Mutating an antibody Fv against a DUF2513 protein

The starting design is an antibody Fv that rests with both variable domains on a mostly helical surface of its target, a putative DUF2513 protein from Rhodobacterales. All structures and binding effects here are computed, not measured, and may be mistaken.

Target, possibly one domain of the protein: MAEMAMWGIDMRRDDELIRKYMFEMEDAPEWVVWFMPDEGDEEGEAKYYHLRLLADEGFLQETGPNGCNFRITNAGHDFIGMMRDEGLWKQMKIRASTVVPRYGLRLLFEVGNAIVRNRLAELGVPLD

Starting design: VH: EVQLVESGGGLVQPGGSLRLSCAASGFTLDDQWMSWVRQAPGKGLEWVATISDSGSEKYYLDSVKGRFTISRDSSKNTLYLQMNSLRAEDTAVYYCAPEDPLEGGYWGQGTLVTVSS VL: DIQMTQSPSSLSASVGDRVTITCKASQNIYKDVAWYQQKPGKAPKTLIYLASNLQTGVPSRFSGSGSGTDFTLTISSLQPEDFATYFCLQAYGTSDTFGQGTKVEIK

A model of the two together, with the target as the first chain:
């Protein structure tokens, strides 16, 4: 823990890495992707950190006897859909940062849901 | 109280460079998306660049892309605009402001950049 | 690239008049429009955000409406301090775009 804190001075969630890794997961040929970082691989450790955060919030599911097997959940696919719309993705981050300066991943997704729901209502689409 | 103060404007020849600064007080720059907006004399407003709260994303007006770089220094709570290969049409007052209008109407006072032979 | 077409470019009005300024977006931007007021020699000031919400400290005679592509700023009873230039802004896309501006002058 102390070494990880000193090592990962910027072990902070990065939304563009979240986006990058979710796209990599969606673009992968296999439905379940095994990933574990090599020792000393800073990029790999950052990736694993972000995959675990996505799993914590239910956008990925981590499985297998020793973990490290990831699949995209249905909520994860919804999140990816938002991320692929550049304008929506930008708006989600801006609005979340306005509400809470250090927003969490769950708030970011919920802001996206709120924007989409409002857009549907404005188009006159029944929400039932 | 929230305050934004732009500086670094001046007279420069075409092809020259300037670095604009925007010193923030009353809030932390790293918590917000920040933008530069310019206004040529007697003309309207034109968005120039935006930097995300983390600094990992940067967006630029097409006409300045490749010539201007938005950045910031968290330790100084200061936003920057590095302007290279300046052209006469870059002559304007440059303002910094939060990207999200919900952050109120606090723009800086502006700094004038004049690009002239 | 989203275009914002603002009209009129200028108008003359008297104190007490109702003033209407419009912006049309080149695509659906839902309600992602802000309105700004700028007086000569001063920085712009936010009036309206998200098409219809008044910024703190803005008089209730200002209102905004619209969604999709057509947006309107209305001043219900023009006051002497309202003579200024007004701009709409879209911040929906990855680039922000201002309208060309509307100068409101004393008749």
């Amino acid at each position: 823990m102390a070494e990880m804190a000193m090592w990962g001075i910027d072990m902070r969630r990065d939304d563009e890495l979240i986006r990058k890794y979710m796209f990599e997961m969606e673009d992968a040929p296999e439905w379940v992707v095994w990933f574990m970082p090599d020792e000393g691989d800073e990029e790999g450790e950052a990736k694993y950190y972000h995959l675990r955060l996505l799993a914590d919030e239910g956008f990925l599911q981590e499985t297998g006897p020793n973990g490290c097997n990831f699949r995209i959940t249905n909520a994860g696919h919804d999140f990816i859909g938002m991320m692929r719309d550049e304008g929506l993705w930008k708006q989600m981050k801006i609005r979340a940062s306005t509400v809470v300066p250090r927003y969490g991943l769950r708030l970011l997704f919920e802001v996206g849901n709120a924007i989409v729901r409002n857009r549907l209502a404005e188009l006159g689409v029944p929400l039932d | 109280e929230v305050q934004l103060v732009e500086s670094g404007g001046g007279l420069v020849q075409p092809g020259g460079s300037l670095r604009l600064s925007c010193a923030a007080s009353g809030f932390t720059l790293d918590d917000q998306w920040m933008s530069w907006v310019r206004q040529a004399p007697g003309k309207g407003l034109e968005w120039v660049a935006t930097i995300s709260d983390s600094g990992s994303e940067k967006y630029y007006l097409d006409s300045v892309k490749g010539r201007f770089t938005i950045s910031r220094d968290s330790s100084k709570n200061t936003l920057y605009l590095q302007m290279n290969s300046l052209r006469a049409e870059d002559t304007a007052v440059y303002y910094c402001a939060p990207e999200d209008p919900l952050e109120g109407g606090y723009w800086g006072q502006g700094t004038l950049v004049t690009v002239s032979s | 690239d989203i275009q914002m077409t603002q009209s009129p470019s200028s108008l003359s009005a008297s104190v007490g008049d109702r003033v209407t300024i419009t912006c049309k977006a080149s695509q659906n931007i839902y309600k992602d429009v802000a309105w700004y007021q700028q007086k000569p020699g001063k920085a712009p000031k936010t009036l309206i955000y998200l098409a219809s919400n008044l910024q703190t400290g803005v008089p209730s005679r200002f209102s905004g409406s619209g969604s999709g592509t057509d947006f309107t700023l209305t001043i219900s009873s023009l006051q002497p301090e309202d003579f200024a230039t007004y701009f709409c802004l879209q911040a929906y896309g990855t680039s922000d775009t201002f309208g060309q501006g509307t100068k409101v002058e004393i008749k």

Numbering runs sequentially along each chain. Binder residues are marked VH or VL, and unmarked residues are the target's. VH W33 lies against K90, K93 and I94, and VL Y30 against R119. Salt bridges join VH D31 to R102, VH E57 to K93, VH E99 and VL D96 to K90, and VL D32 to R95 and R119. Each design is made from, and compared with, the best so far, called the template.

Design 1 changes VH E to L at position 57, D to N at 100 and P to Y at 101, plus VL D to E at 32. The modelled interaction gets stronger, and this becomes the template. The old VH E57 paired with K93 but sat near the like charge of E16, whereas leucine packs against both, plausibly relieving repulsion. VH N100 gives up a hydrogen bond to T98, and VH Y101 grazes the helix. VL E32 bridges to R95 and touches Q91, but loses R119. No single mutation can take the credit.

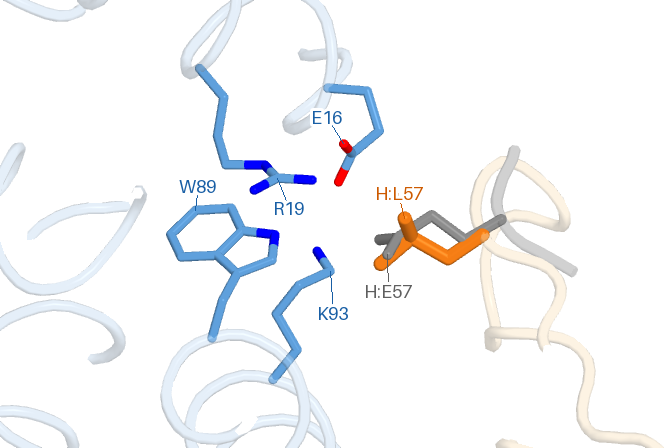
VH E to L at position 57 near E16, R19 and K93, with the old side chain gray, the new one orange and target residues blue. In every panel, a dashed line is a polar contact in that particular model; some don't hold up in repeat predictions, and the text doesn't count them.

Design 2 changes VH D to S at position 30, L to E at 57 and E to L at 103. The predicted effect is negative. VH positions 30 and 103 make no lasting contact before or after, so suspicion falls on VH E57, which regains K93 but again puts an acid beside E16. The bridge from VH E99 to K90 also disappears.

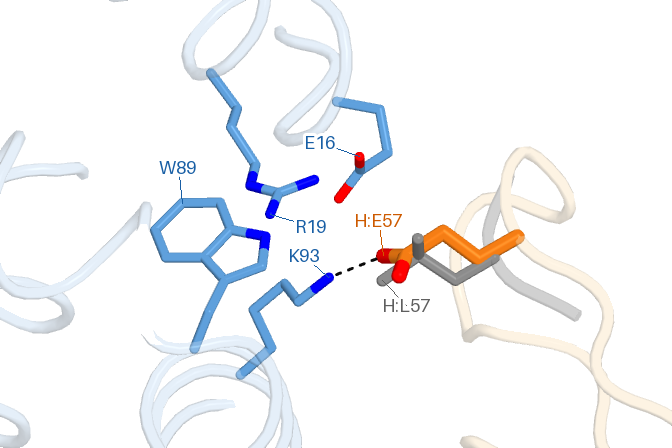
VH L to E at position 57, with target E16, R19 and K93.

Design 3 changes VH S to G at position 56 and L to R at 57. This is expected to hurt badly. Arginine forms salt bridges with E16 and E86 but approaches the positive R19, while glycine loosens the contact with E16. With both charges nearby, this patch may suit neither an acid nor a base at VH position 57.

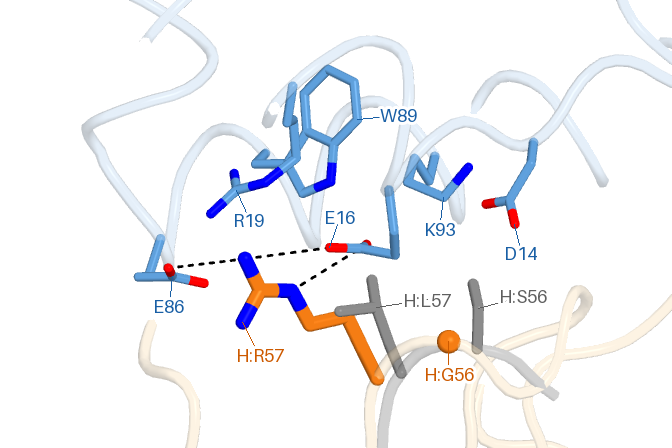
VH S to G at position 56 and L to R at 57, with target E16, R19 and E86.

Design 4 changes VH D to N at position 53 and Y to S at 59, plus VL E to Y at 32 and L to Y at 50. It is predicted to be severely damaging, and no reliable binding mode emerges. In the template, VL E32 pairs with R95 and VL L50 leans on it. Losing the charge and crowding that arginine could be responsible, as could the VH mutations.

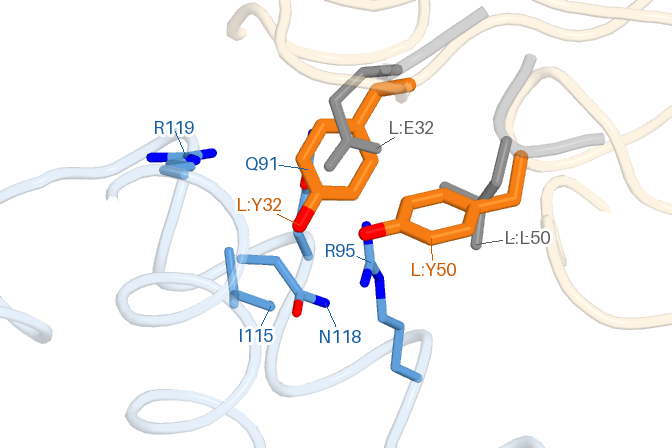
VL E to Y at position 32 and L to Y at 50, overlaid on the template's pose near Q91, R95 and R119.

Design 5 changes VL Y to F at position 30 and K to N at 31. The pair is predicted to boost binding and is carried forward. Phenylalanine keeps the ring against R119, E122 and L123, so the hydroxyl seems unnecessary. The lysine touched E122 without a salt bridge, and the neutral asparagine, which skims R95, N118 and E122, may sit more comfortably near the target's arginines.

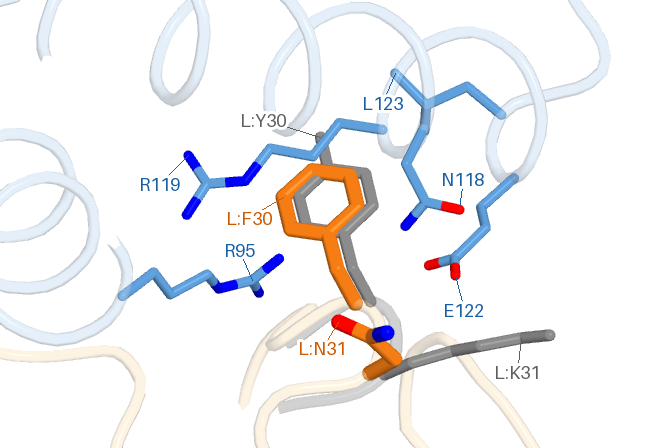
VL Y to F at position 30 and K to N at 31, with target R95, R119, E122 and L123.

Design 6 changes VH W to Y at position 33 and VL Y to L at 92. The mutations are predicted to be tolerated, with no clear gain, so the template stays. The smaller VH ring still meets K90 and K93 but lets go of I94, and VL L92 only brushes R119. New salt bridges, from VH D31 to R102 and VH D53 to K93, may offset the lost packing.

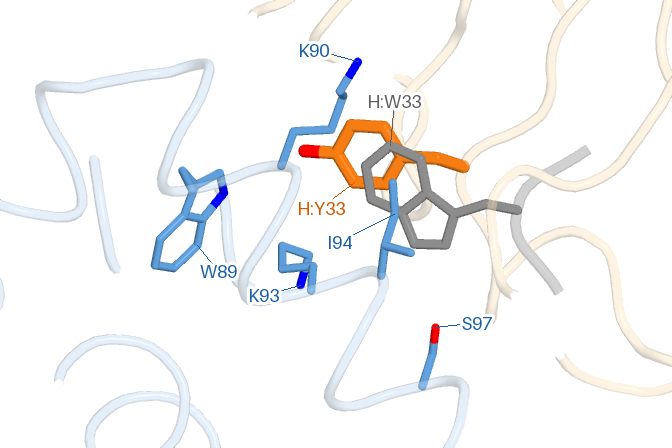
VH W to Y at position 33, with target K90, K93 and I94.

Design 7 changes VH L to E at position 57 and L to K at 102, plus VL Y to F at 92. The modelled interaction gets weaker. VH K102 still touches T98, but VL F92 eases away from R119 and VH Y59 loses its hydrogen bond to E86. As in design 2, the bridge from VH E57 to K93 comes with a likely repulsion from E16.

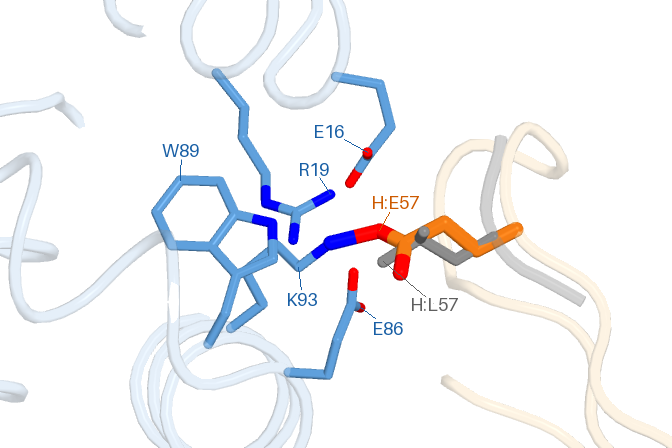
VH L to E at position 57, with target E16, E86 and K93.

Design 8 changes VH W to D at position 33 and E to D at 99. It is predicted to diminish binding sharply. The aspartates form salt bridges with K93 and K90 respectively, but the ring that covered those lysines and I94 is gone. Ion pairs, which compete with water, probably cannot replace that packing.

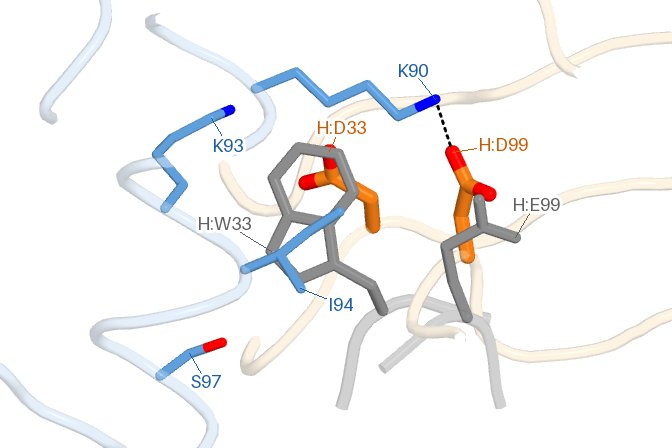
VH W to D at position 33 and E to D at 99, with target K90, K93 and I94.

Design 9 changes VH Y to Q at position 59 and E to D at 103, plus VL Y to F at 92. The predicted effect is strongly negative. VL F92 stays on R119, and VH D103 moves against T98. The tyrosine at VH position 59 bonded to E86 and lay on K90, while glutamine only hydrogen-bonds to K90. The missing ring may matter, along with a lost backbone bond from VL G93 to K90.

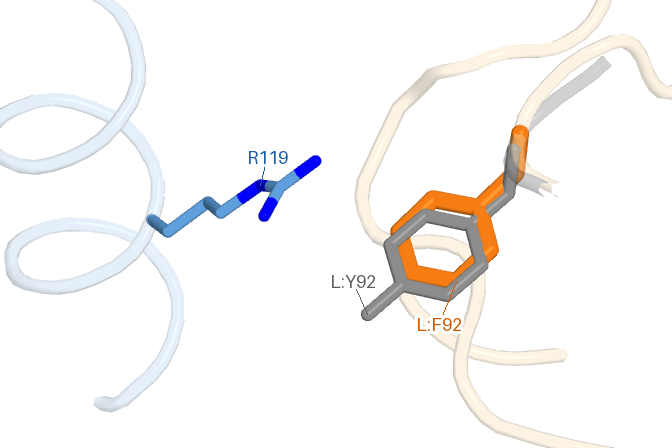
VL Y to F at position 92, with target R119.

Design 10 changes VH S to P at position 56 and Y to R at 59, plus VL E to L at 32. This is expected to hurt greatly, and the complex cannot be placed with confidence. Leucine cannot keep the salt bridge to R95, arginine would bring positive charge near K90, and proline may strain CDR-H2. Any of these could contribute.

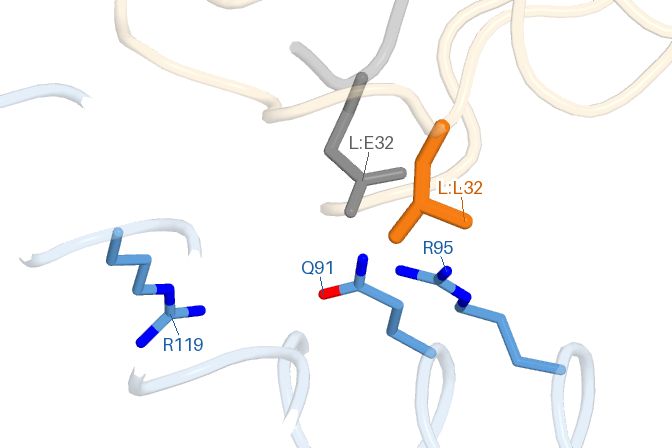
VL E to L at position 32, with target Q91, R95 and R119.

Design 11 changes VH W to Y at position 33 and S to G at 54, plus VL Y to L at 92. It is predicted to be advantageous, and all three mutations enter the template. It differs from design 6 only by the glycine, which therefore earns the credit in this setting. Serine made no stable contact, but the backbone of VH G54 hydrogen-bonds to E16, as does VH S52. Glycine's flexibility probably lets the loop wrap around the carboxylate. VH L57 now lies against R19.

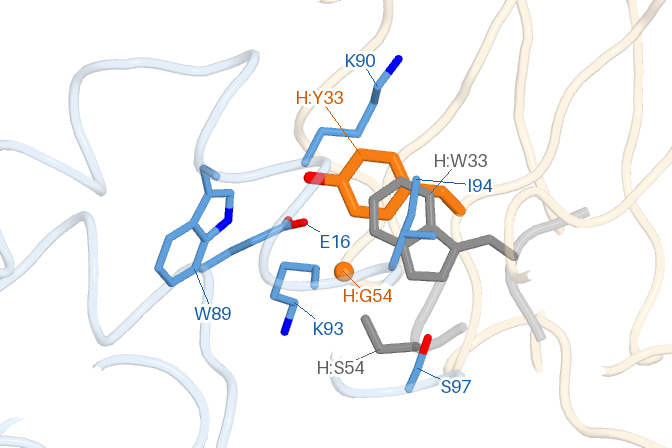
VH W to Y at position 33 and S to G at 54, with target E16, K90 and K93.

Design 12 changes VH D to Q at position 31, S to Y at 52 and D to Y at 53, plus VL L to W at 50. The set is expected to hurt. VH Q31 reaches Y103, VH Y52 reaches D15 and K93, and VL W50 extends to T98. However, VH position 53 loses its bridge to K93, and VH positions 52, 54 and 55 lose their hydrogen bonds to E16. Bulky rings seem to disrupt this loop.

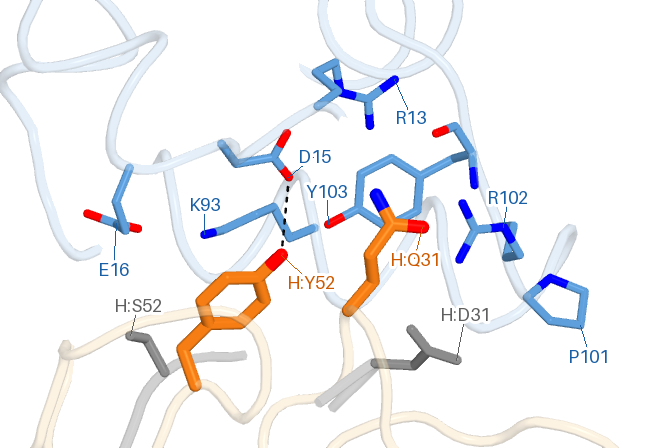
VH D to Q at position 31 and S to Y at 52, with target D15, E16, K93 and Y103.

Design 13 changes VH G to R at position 54 and L to H at 57, plus VL F to K at 30. Modelled binding gets much weaker, with no trustworthy pose. The mutations remove the glycine beside E16, the leucine on R19 and the ring on R119 and L123. Lysine might also be repelled by R119, but the causes cannot be separated.

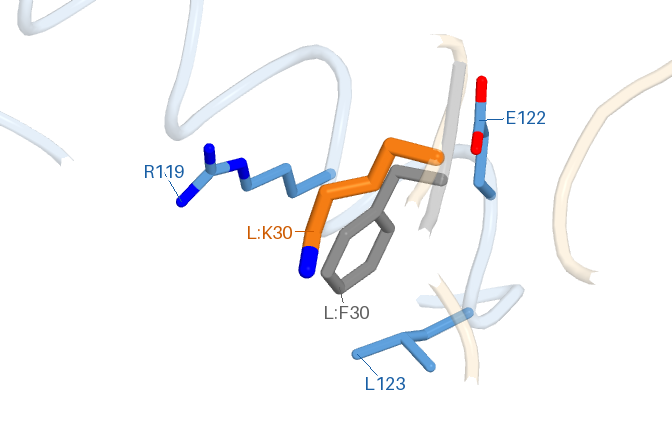
VL F to K at position 30, overlaid on the template's pose near R119, E122 and L123.

Design 14 changes VH Q to Y at position 32, L to E at 57, L to K at 102 and G to S at 104. It is predicted to be very damaging. VH E57 now pairs with R19 but faces another acid, E86, and VH K102 largely slips off T98. VH Y32 settles on S97, and VH S104 makes no contact. Charges in place of the leucines are the likeliest cost.

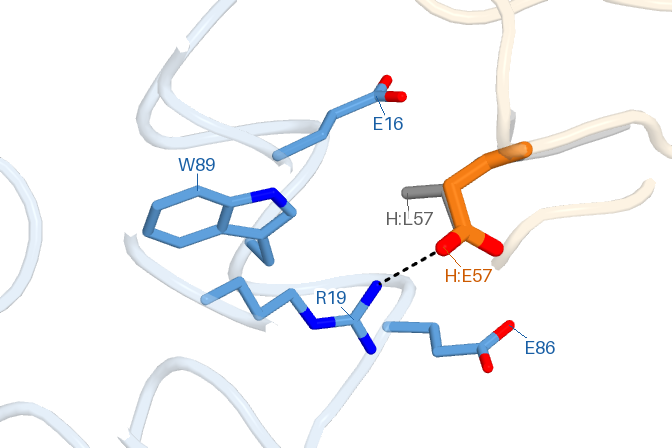
VH L to E at position 57, with target E16, R19 and E86.

Design 15 changes VH L to A at position 57 and L to F at 102. The predicted effect is negative. Alanine touches E16 instead of R19, phenylalanine leaves T98, and VH S52 and G54 release E16. Both replacements are nonpolar, which suggests that size and shape also matter.

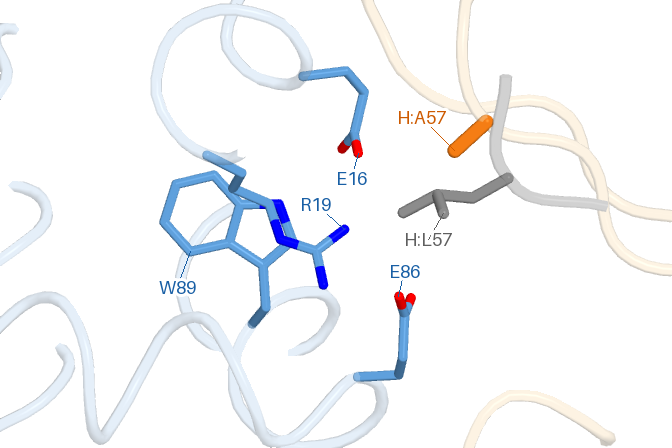
VH L to A at position 57, with target E16, R19 and E86.

Design 16 changes VH Y to F at position 59 and VL L to W at 50. The modelled interaction is essentially unchanged, and the template is kept. Phenylalanine stays on E86 without the hydrogen bond, hinting that the ring matters more than the hydroxyl. Tryptophan covers T98 as well as R95, but VH Y101 loses its packing on I94 and T98, so gains and losses may cancel.

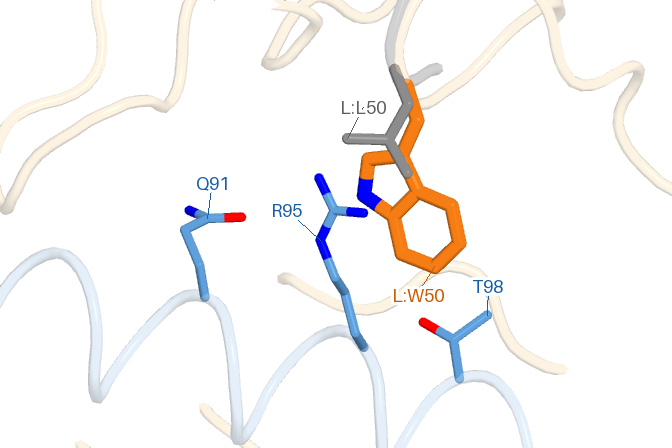
VL L to W at position 50, with target Q91, R95 and T98.

Design 17 changes VH L to W at position 57, plus VL E to Q at 32, A to W at 91 and T to D at 94. It is predicted to diminish binding severely, leaving the pose uncertain. Glutamine cannot keep the salt bridges to R95 and R119, aspartate would face E86, and the tryptophans may not fit beside R19 and Q91.

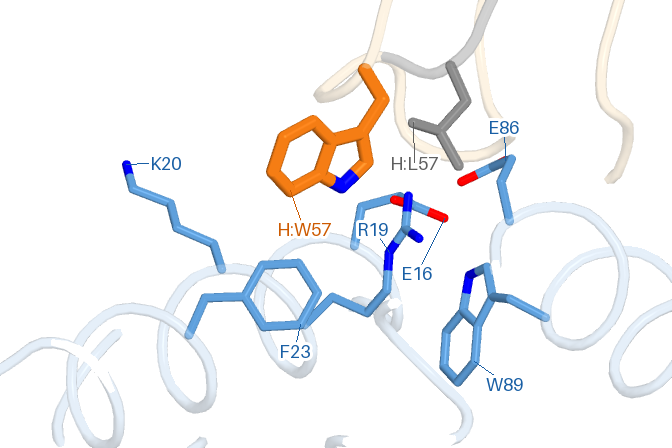
VH L to W at position 57, with target E16, R19, F23 and E86.

Design 11 is the best overall. It carries the mutations of designs 1 and 5 along with its own, has a confidently modelled interface, and is predicted to bind far better than the starting design.

Its sequence: VH: EVQLVESGGGLVQPGGSLRLSCAASGFTLDDQYMSWVRQAPGKGLEWVATISDGGSLKYYLDSVKGRFTISRDSSKNTLYLQMNSLRAEDTAVYYCAPENYLEGGYWGQGTLVTVSS VL: DIQMTQSPSSLSASVGDRVTITCKASQNIFNEVAWYQQKPGKAPKTLIYLASNLQTGVPSRFSGSGSGTDFTLTISSLQPEDFATYFCLQALGTSDTFGQGTKVEIK

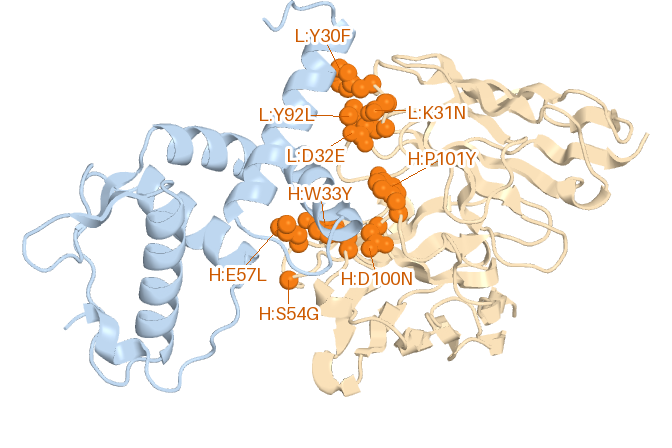
The final complex, with the target pale blue, the binder pale orange and side chains that differ from the start as orange spheres.

Since mutations were tested in groups, most single-position preferences are inferences. Along the target's helix from K90 to T98, the predictions favor packing combined with well-placed acids: an aromatic ring at VH position 33, VH Y101 and L102 on T98, VL D96 opposite K90, VH D53 opposite K93, and VL E32 reaching R95 and R119. The backbones of VL A91 and G93 add hydrogen bonds to Q91 and K90. On one flank, they favor phenylalanine at VL position 30 against R119 and L123, with a neutral neighbor at 31. On the other, they favor small CDR-H2 residues around E16, especially VH G54, with leucine at VH position 57 and a ring at 59 against E86.

The predictions argue against charge at VH position 57, bulk in the loop around E16, removing the acid at VL position 32, and trading aromatic packing for extra salt bridges.